The target was a DUF4286 domain-containing protein from Bacteroidota.

Target sequence: MAKIVYNVTILIENDVREEWLNWMNEHHVPDVMATGCFTESKVMKVLVDDPQAIATTYACHYVANSMGDYQSYVDNHAEKLRKEAVDRYGNKMNAFRTLLEVVE

Starting nanobody, numbered sequentially along the chain: QVQLVESGGGVVQPGRSLRLSCAASGFNIALNPIGWYRQAPGKQRELVASIDSALGSINYADSVKGRFTISRDNSKNTMYLQMNSLKPEDTAVYYCAKIDLDFGDEEFYWGQGTQVTVSS

Folding the sequences together gives this model.
């Protein structure tokens, strides 16, 4: 079965970036992993050359062993976990998602 | 609720300049892909210029490169299009747009449009 990468691209305003990153590492990513739907996670900063930017972009990858495991996340967990982020950061954060299949 | 209000259109002679404004509310222009589109009579709406907020890159249609400049003022939540060296072919209704991308699907939120007419 092909592994699935759930990629979340997050834009976060710089004035809350450090607090958001701490919340991601201490709470949100652990909560996503605790669902049991993913086996790996990685938070990465998107590298851009814009010293005037007021926001920073991150890519957060979660690896599921199958589409079925990803679908379980969507069915049982995703809405609550997404809402927690939206409630906390409001219009200082935006996110969009890409679903990827690992090809070898 | 997302709202976009264009202004600054008008009638000008070829070679002149106009500056369009797009006042946005209900979302943060710094965190969303946003752009200018135009529609001439009988044609489909086409991209003029856009800002990709995730990558910070700016894209222009080939027909306007070097003449048009997109910019934004985040403190006013307002996007601009500086249009220099206007040609009759630039005659169109100009729309600003917020573009939602999720799972590769595009969803557009449009303003009402502002008319730009370039004629001798």
């Amino acid at each position: 079965m092909a592994k699935i990468v759930y990629n979340v691209t997050i834009l976060i305003e710089n004035d809350v970036r450090e607090e958001w990153l701490n919340w991601m590492n201490e709470h949100h990513v652990p909560d996503v992993m605790a669902t049991g739907c993913f086996t790996e996670s990685k938070v990465m900063k998107v590298l851009v050359d814009d010293p005037q930017a007021i926001a920073t972009t991150y890519a957060c990858h979660y690896v599921a062993n199958s589409m079925g495991d990803y679908q379980s996340y969507v069915d049982n967990h995703a809405e609550k976990l997404r809402k927690e982020a939206v409630d906390r950061y409001g219009n200082k954060m935006n996110a969009f998602r890409t679903l990827l299949e690992v090809v070898e | 609720q997302v709202q976009l209000v264009e202004s600054g259109g008008g009638v000008v002679q070829p070679g002149r300049s106009l500056r369009l404004s797009c006042a946005a509310s209900g979302f943060n222009i710094a965190l969303n892909p946003i752009g200018w589109y135009r529609q001439a009579p009988g044609k489909q709406r086409e991209l003029v210029a856009s800002i990709d907020s995730a990558l910070g890159s700016i894209n222009y249609a080939d027909s306007v490169k070097g003449r048009f400049t997109i910019s934004r003022d985040n403190s006013k939540n307002t996007m601009y299009l500086q249009m220099n060296s206007l040609k009759p072919e630039d005659t169109a209704v100009y729309y600003c747009a917020k573009i939602d991308l999720d799972f590769g699907d595009e969803e557009f939120y449009w303003g009402q449009g502002t008319q730009v007419t370039v004629s001798s």

Every structure and outcome here was predicted, and none was measured.

## Trial 1: S53T

With S53T in place, predicted binding stayed about level with the starting design. Ser53 in the binder's CDR2 only grazed target Leu11 and Thr57, and threonine did the same despite its extra methyl group. The starting design remained the incumbent.

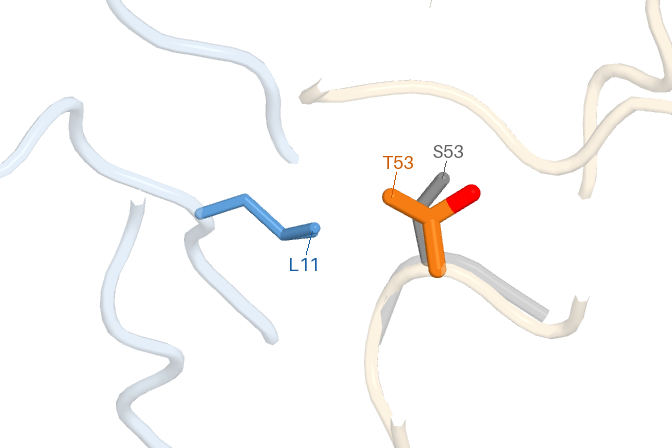
S53T beside target Leu11, with the old side chain in gray, the new one in orange and the target in blue. The close-ups each come from a single predicted structure, whose polar contacts are dashed; the text counts only contacts that most of the models share.

## Trial 2: L31H/A54V

Next came L31H/A54V, and predicted affinity worsened sharply. In the incumbent, CDR1 Leu31 lay against target Leu11, Glu13, Lys92 and Met93, while CDR2 Ala54 met target Leu11 and Phe96. The variant could not be placed reliably and was dropped. A polar ring at 31 or a branched side chain at 54 may have disturbed the fit around target Leu11.

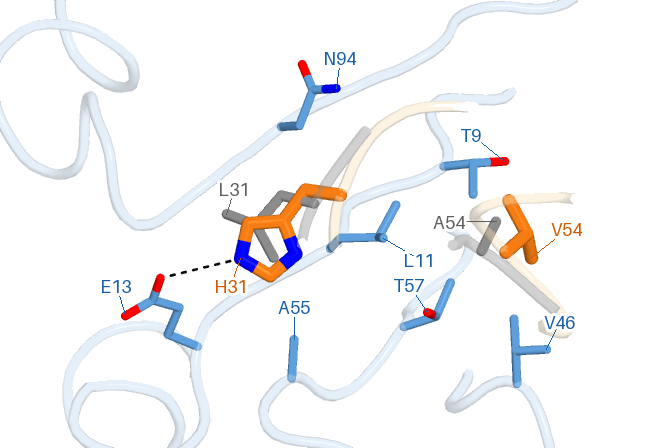
L31H/A54V among target Thr9, Leu11, Glu13, Thr57 and Asn94.

## Trial 3: D102N/F103R

Computed affinity after D102N/F103R was greatly reduced, and the incumbent stood. In CDR3, Asp102 had formed a salt bridge with target Arg97, and Phe103 had rested against target Tyr6 and Arg97. No dependable binding geometry emerged for the variant. Removing a negative charge and adding a positive one beside the target's arginine plausibly turned attraction into repulsion.

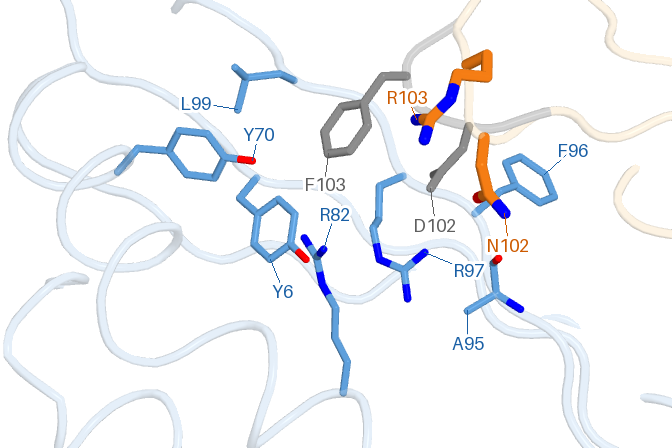
D102N/F103R laid onto the incumbent's pose, near target Tyr6, Tyr70, Arg82, Phe96 and Arg97.

## Trial 4: N32L/F103Y

N32L/F103Y seemed to diminish predicted affinity severely and was discarded. The variant's placement was uncertain, but leucine could not have kept the side-chain hydrogen bond from CDR1 Asn32 to target Asn94. Tyrosine also added a hydroxyl to the binder ring that had contacted target Tyr6 and Arg97. The trial did not separate these effects.

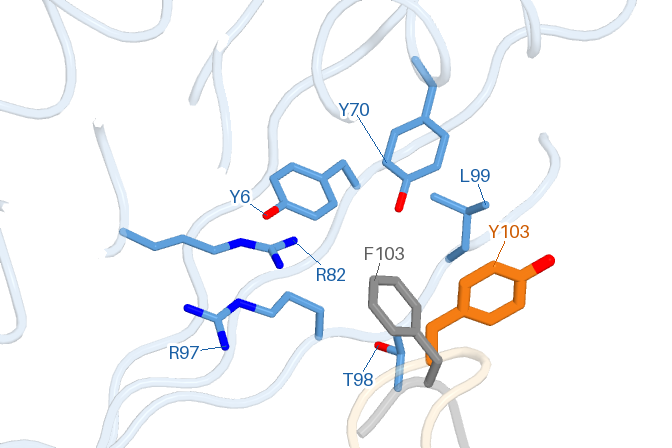
F103Y with target Tyr6, Tyr70, Arg82 and Arg97.

## Trial 5: N32V/L55I

The computed verdict on N32V/L55I was neutral for binding, so neither mutation was kept. Binder Val32 gave up the hydrogen bond to target Asn94 and only brushed that residue. In CDR2, Ile55 stayed at the fringe of target Val46 and Val48, as leucine had. The hydrogen bond therefore looked dispensable, making its loss alone an unlikely explanation for trial 4.

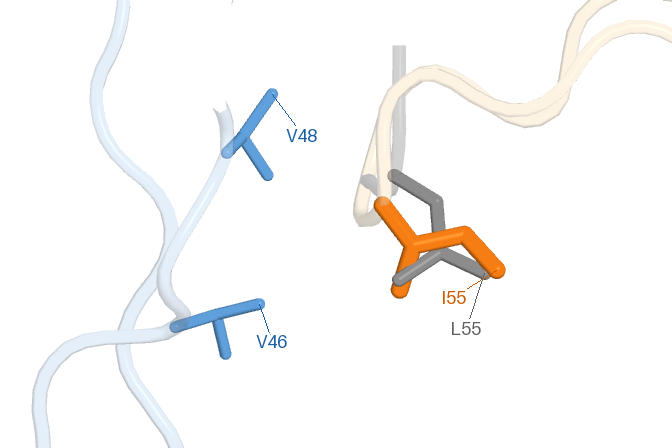
L55I beside target Val46 and Val48.

## Trial 6: S53P

Modeling suggested that, upon S53P, the binder gained affinity for the target. Where serine had skimmed target Leu11 and Thr57, proline packed against Leu11. Its nonpolar ring probably suited that leucine better than the hydroxyl-bearing serine or threonine, and its restricted backbone may also have steadied CDR2. This variant became the incumbent.

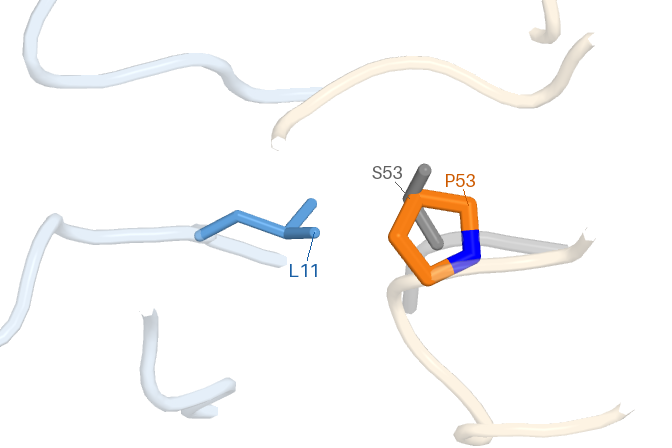
S53P next to target Leu11.

## Trial 7: A54L/F103Q

With A54L/F103Q in place, predicted binding fell steeply, and the pair was rejected. Binder Ala54 had touched target Leu11 while its backbone hydrogen-bonded to target Thr57. Binder Phe103 had contacted target Tyr6, Arg97 and Leu99. With no trustworthy model of the new complex, crowding at 54 and lost hydrophobic packing at 103 both remained possible causes.

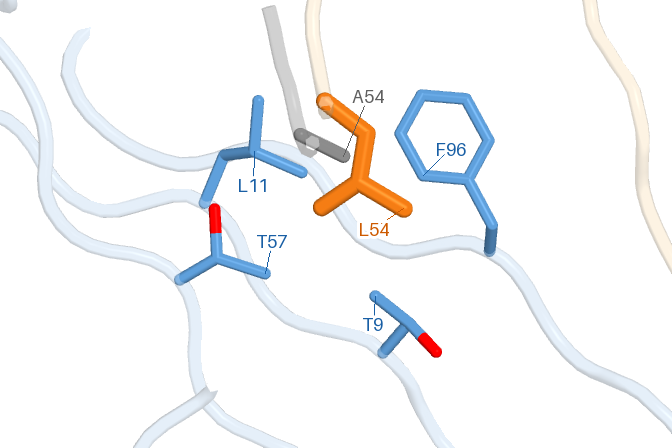
A54L among target Thr9, Leu11, Thr57 and Phe96.

## Trial 8: L31N/L101W

L31N/L101W followed, and predicted affinity was maintained. Binder Asn31 kept leucine's packing against target Leu11 and Asn94 and its backbone bond to Asn94. It traded the remaining packing for hydrogen bonds to target Glu13 and the backbone of target Asn91 and Lys92, which may have compensated. In CDR3, Trp101 leaned on target Phe96 as Leu101 had. The incumbent was unchanged.

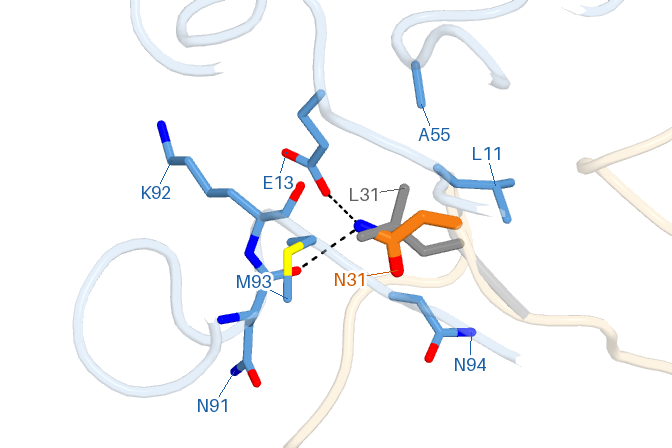
L31N with target Leu11, Glu13, Asn91, Lys92 and Asn94.

## Trial 9: L101A/F103Y

Computed affinity after L101A/F103Y was essentially unchanged, and neither mutation was adopted. Binder Ala101 scarcely reached target Phe96. Binder Tyr103 held on to target Arg97 but exchanged packing against target Tyr6 and Leu99 for hydrogen bonds to target Tyr70 and Arg82. Tyrosine was thus tolerated in this setting, although a gain at one position could have masked a loss at the other.

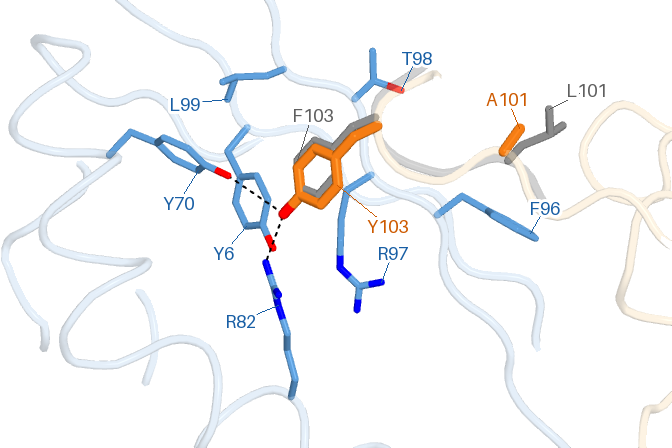
L101A/F103Y near target Tyr6, Tyr70, Arg82, Phe96, Arg97 and Leu99.

## Trial 10: D102Y

D102Y appeared to diminish modeled affinity drastically and was discarded. Binder Asp102 had contacted target Phe96 and held target Arg97 through both a salt bridge and a hydrogen bond to its backbone. The variant found no convincing position on the target. As a lone mutation, it pointed to a need for aspartate's charge, its compact size or both.

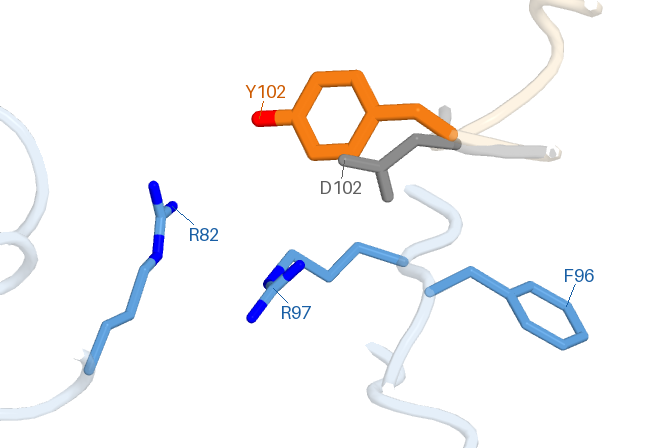
D102Y laid onto the incumbent's pose, beside target Arg82, Phe96 and Arg97.

## Trial 11: N28V/G104Y

The computed verdict on N28V/G104Y was destabilizing for binding, and the incumbent stood. CDR1 Asn28 had hydrogen-bonded to target Glu13 and the backbone of target Asn91, whereas valine merely rested against Asn91. In CDR3, Tyr104 lay against target Thr98, where glycine had only grazed target Arg97. The lost hydrogen bonds may have outweighed the new packing, or the loop may have needed glycine's flexibility.

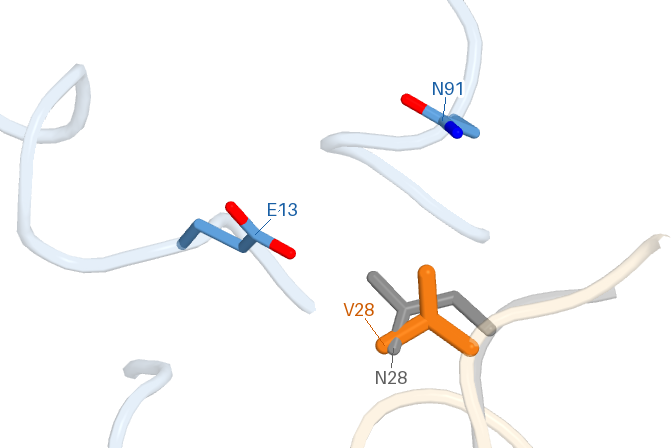
N28V beside target Glu13 and Asn91.

## Trial 12: P33N/F103L

Modeling suggested that, upon P33N/F103L, the binder gained affinity, and both mutations joined S53P in the incumbent. Binder Leu103 kept the packing and the backbone-to-backbone hydrogen bond with target Arg97, while leaving target Tyr6 and Leu99 for Thr98. CDR1 position 33 made no lasting target contact as either residue. Leucine may have fitted the target strand better, but an indirect benefit from removing the proline was also possible.

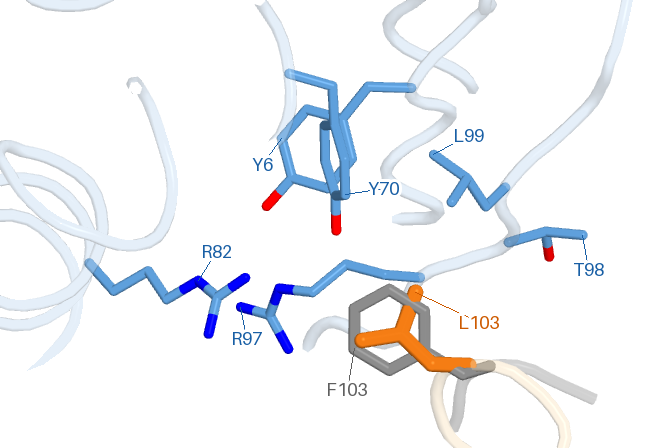
F103L among target Tyr6, Arg97, Thr98 and Leu99.

## Trial 13: G56Y/L103F

With G56Y/L103F in place, predicted binding fell, and the pair was dropped. CDR2 Gly56 had hardly met target Val48, whereas tyrosine packed against target Val48, Asp50 and Ala53 and hydrogen-bonded to the backbone of target Ala55. Binder Phe103 regained target Tyr6 and lost Thr98. The decline was consistent with a preference for leucine at 103, though replacing the glycine could have carried a cost despite the added contacts.

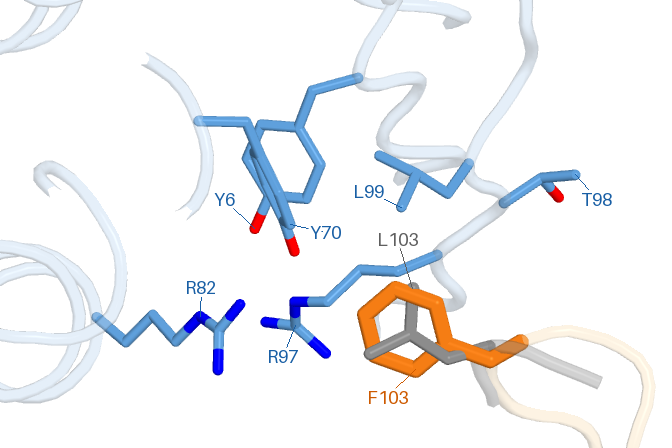
L103F among target Tyr6, Arg97, Thr98 and Leu99.

## Trial 14: L55Y/L101I

Next came L55Y/L101I, and predicted affinity improved. Binder Leu55 had only skirted target Val48, but tyrosine settled against target Val46. Binder position 101 remained in marginal contact with target Phe96. The aromatic ring's longer reach toward a hydrophobic patch offered the more visible explanation, although neither mutation was tested alone. Both were carried into the incumbent.

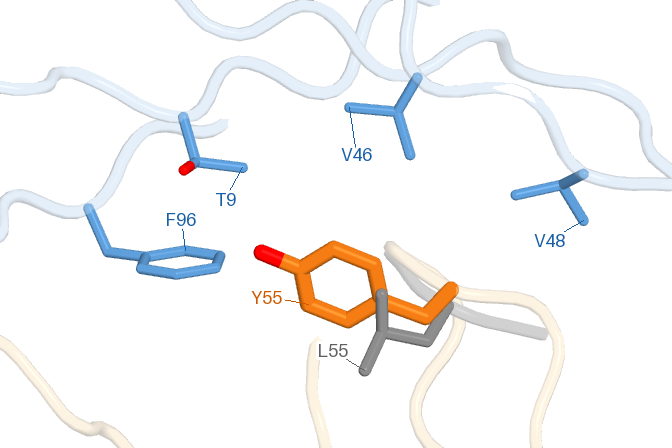
L55Y with target Thr9, Val46, Val48 and Phe96.

## Trial 15: L31S

Computed affinity after L31S was reduced, so leucine stayed. Binder Ser31 retained contact with target Leu11 and the backbone hydrogen bond to target Asn94, but lost packing against target Glu13, Lys92, Met93 and Asn94. A new salt bridge from framework Arg72 to target Asp50 did not make up the difference. Serine was probably too short to reproduce either leucine's packing or asparagine's hydrogen bonds.

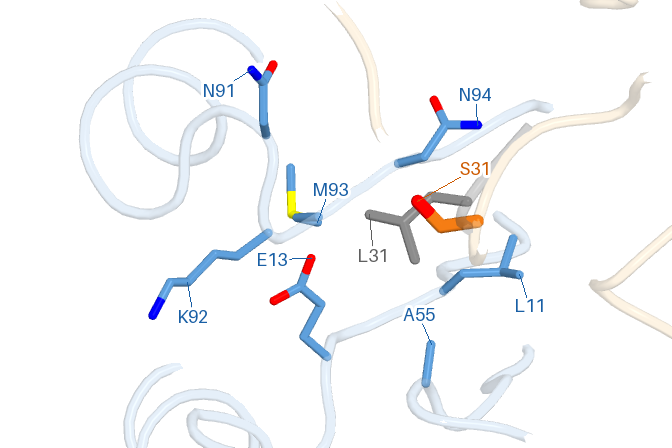
L31S near target Leu11, Glu13, Lys92, Met93 and Asn94.

## Trial 16: L31V/L103W

L31V/L103W seemed to diminish predicted affinity and was not kept. Binder Val31 still met target Leu11 and Asn94 but no longer packed against Glu13, Lys92 or Met93. Binder Trp103 added target Tyr6 to leucine's contacts, while neighboring Asp102 lost its packing against target Arg97. An underfilled site at 31, a bulky ring disturbing CDR3, or both could have accounted for the loss.

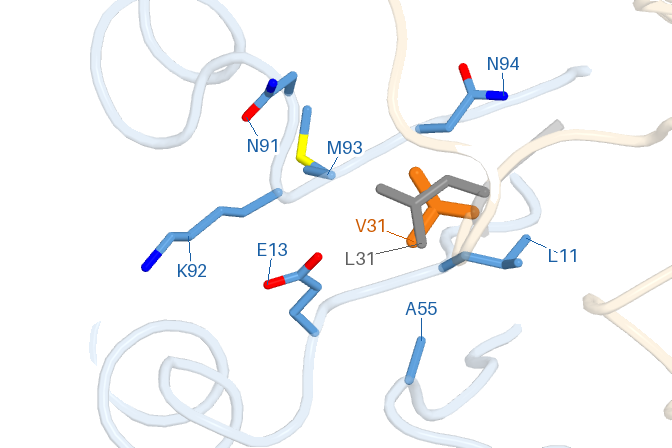
L31V with target Leu11, Glu13, Lys92, Met93 and Asn94.

## Trial 17: L31D/L103N

The computed verdict on L31D/L103N was strongly destabilizing for binding, and the incumbent stood. Both binder leucines gave way to polar residues, and the complex could not be modeled with confidence. Aspartate may have been repelled by target Glu13, unlike the neutral asparagine tolerated at 31, while asparagine at 103 offered less nonpolar surface to target Arg97 and Thr98.

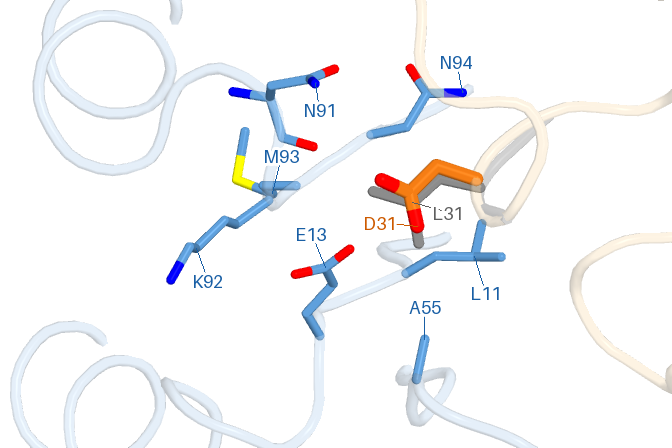
L31D laid onto the incumbent's pose, near target Leu11, Glu13, Lys92, Met93 and Asn94.

## The resulting design and what the target favored

The best design was the incumbent from trial 14, carrying P33N/S53P/L55Y/L101I/F103L. It was predicted to bind far better than the starting nanobody, with a confidently modeled interface.

Final sequence: QVQLVESGGGVVQPGRSLRLSCAASGFNIALNNIGWYRQAPGKQRELVASIDPAYGSINYADSVKGRFTISRDNSKNTMYLQMNSLKPEDTAVYYCAKIDIDLGDEEFYWGQGTQVTVSS

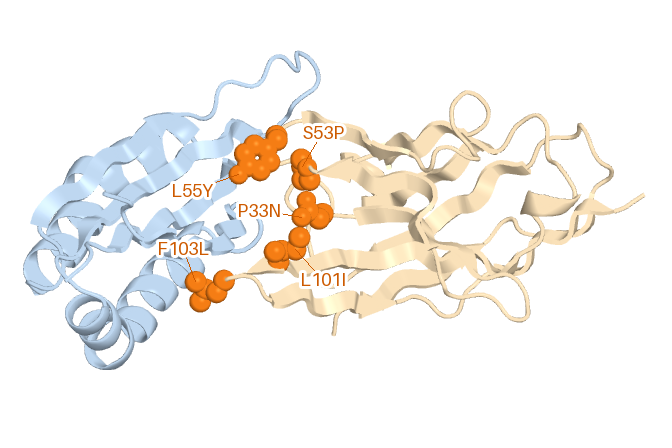
The whole final complex, with the target in pale blue, the binder in pale orange and side chains that differ from the start as orange spheres.

The predictions favored a close nonpolar fit around target Leu11, supplied by binder Leu31, Pro53 and Ala54. Proline at 53 was the only improvement isolated as a single mutation. At 31, leucine's reach appeared useful, with hydrogen-bonding asparagine a possible alternative. The backbones of binder residues 31 and 54 bonded to target Asn94 and Thr57, respectively. Around this center, the preferred design used the amide of Asn28 to engage target Glu13 and Asn91, the ring of Tyr55 to reach target Val46, and Ala30 and framework Asn74 to contact target Ile54.

In CDR3, the predictions favored a compact acid at 102 to pair with target Arg97, followed by a medium-sized hydrophobic residue at 103 lying along target Arg97 and Thr98. Leucine's gain there came together with binder Asn33, so the evidence supported keeping them as a pair. Binder position 101 appeared permissive in size.

The clearest changes to avoid were a bulky neutral residue at binder position 102 and a side chain as short as serine at 31. On the weaker evidence of paired mutations, the predictions also disfavored histidine, valine or aspartate at 31, leucine at 32, larger residues at 54, loss of the amide at 28, tyrosine in place of Gly56 or Gly104, and arginine, glutamine, asparagine or tryptophan at 103.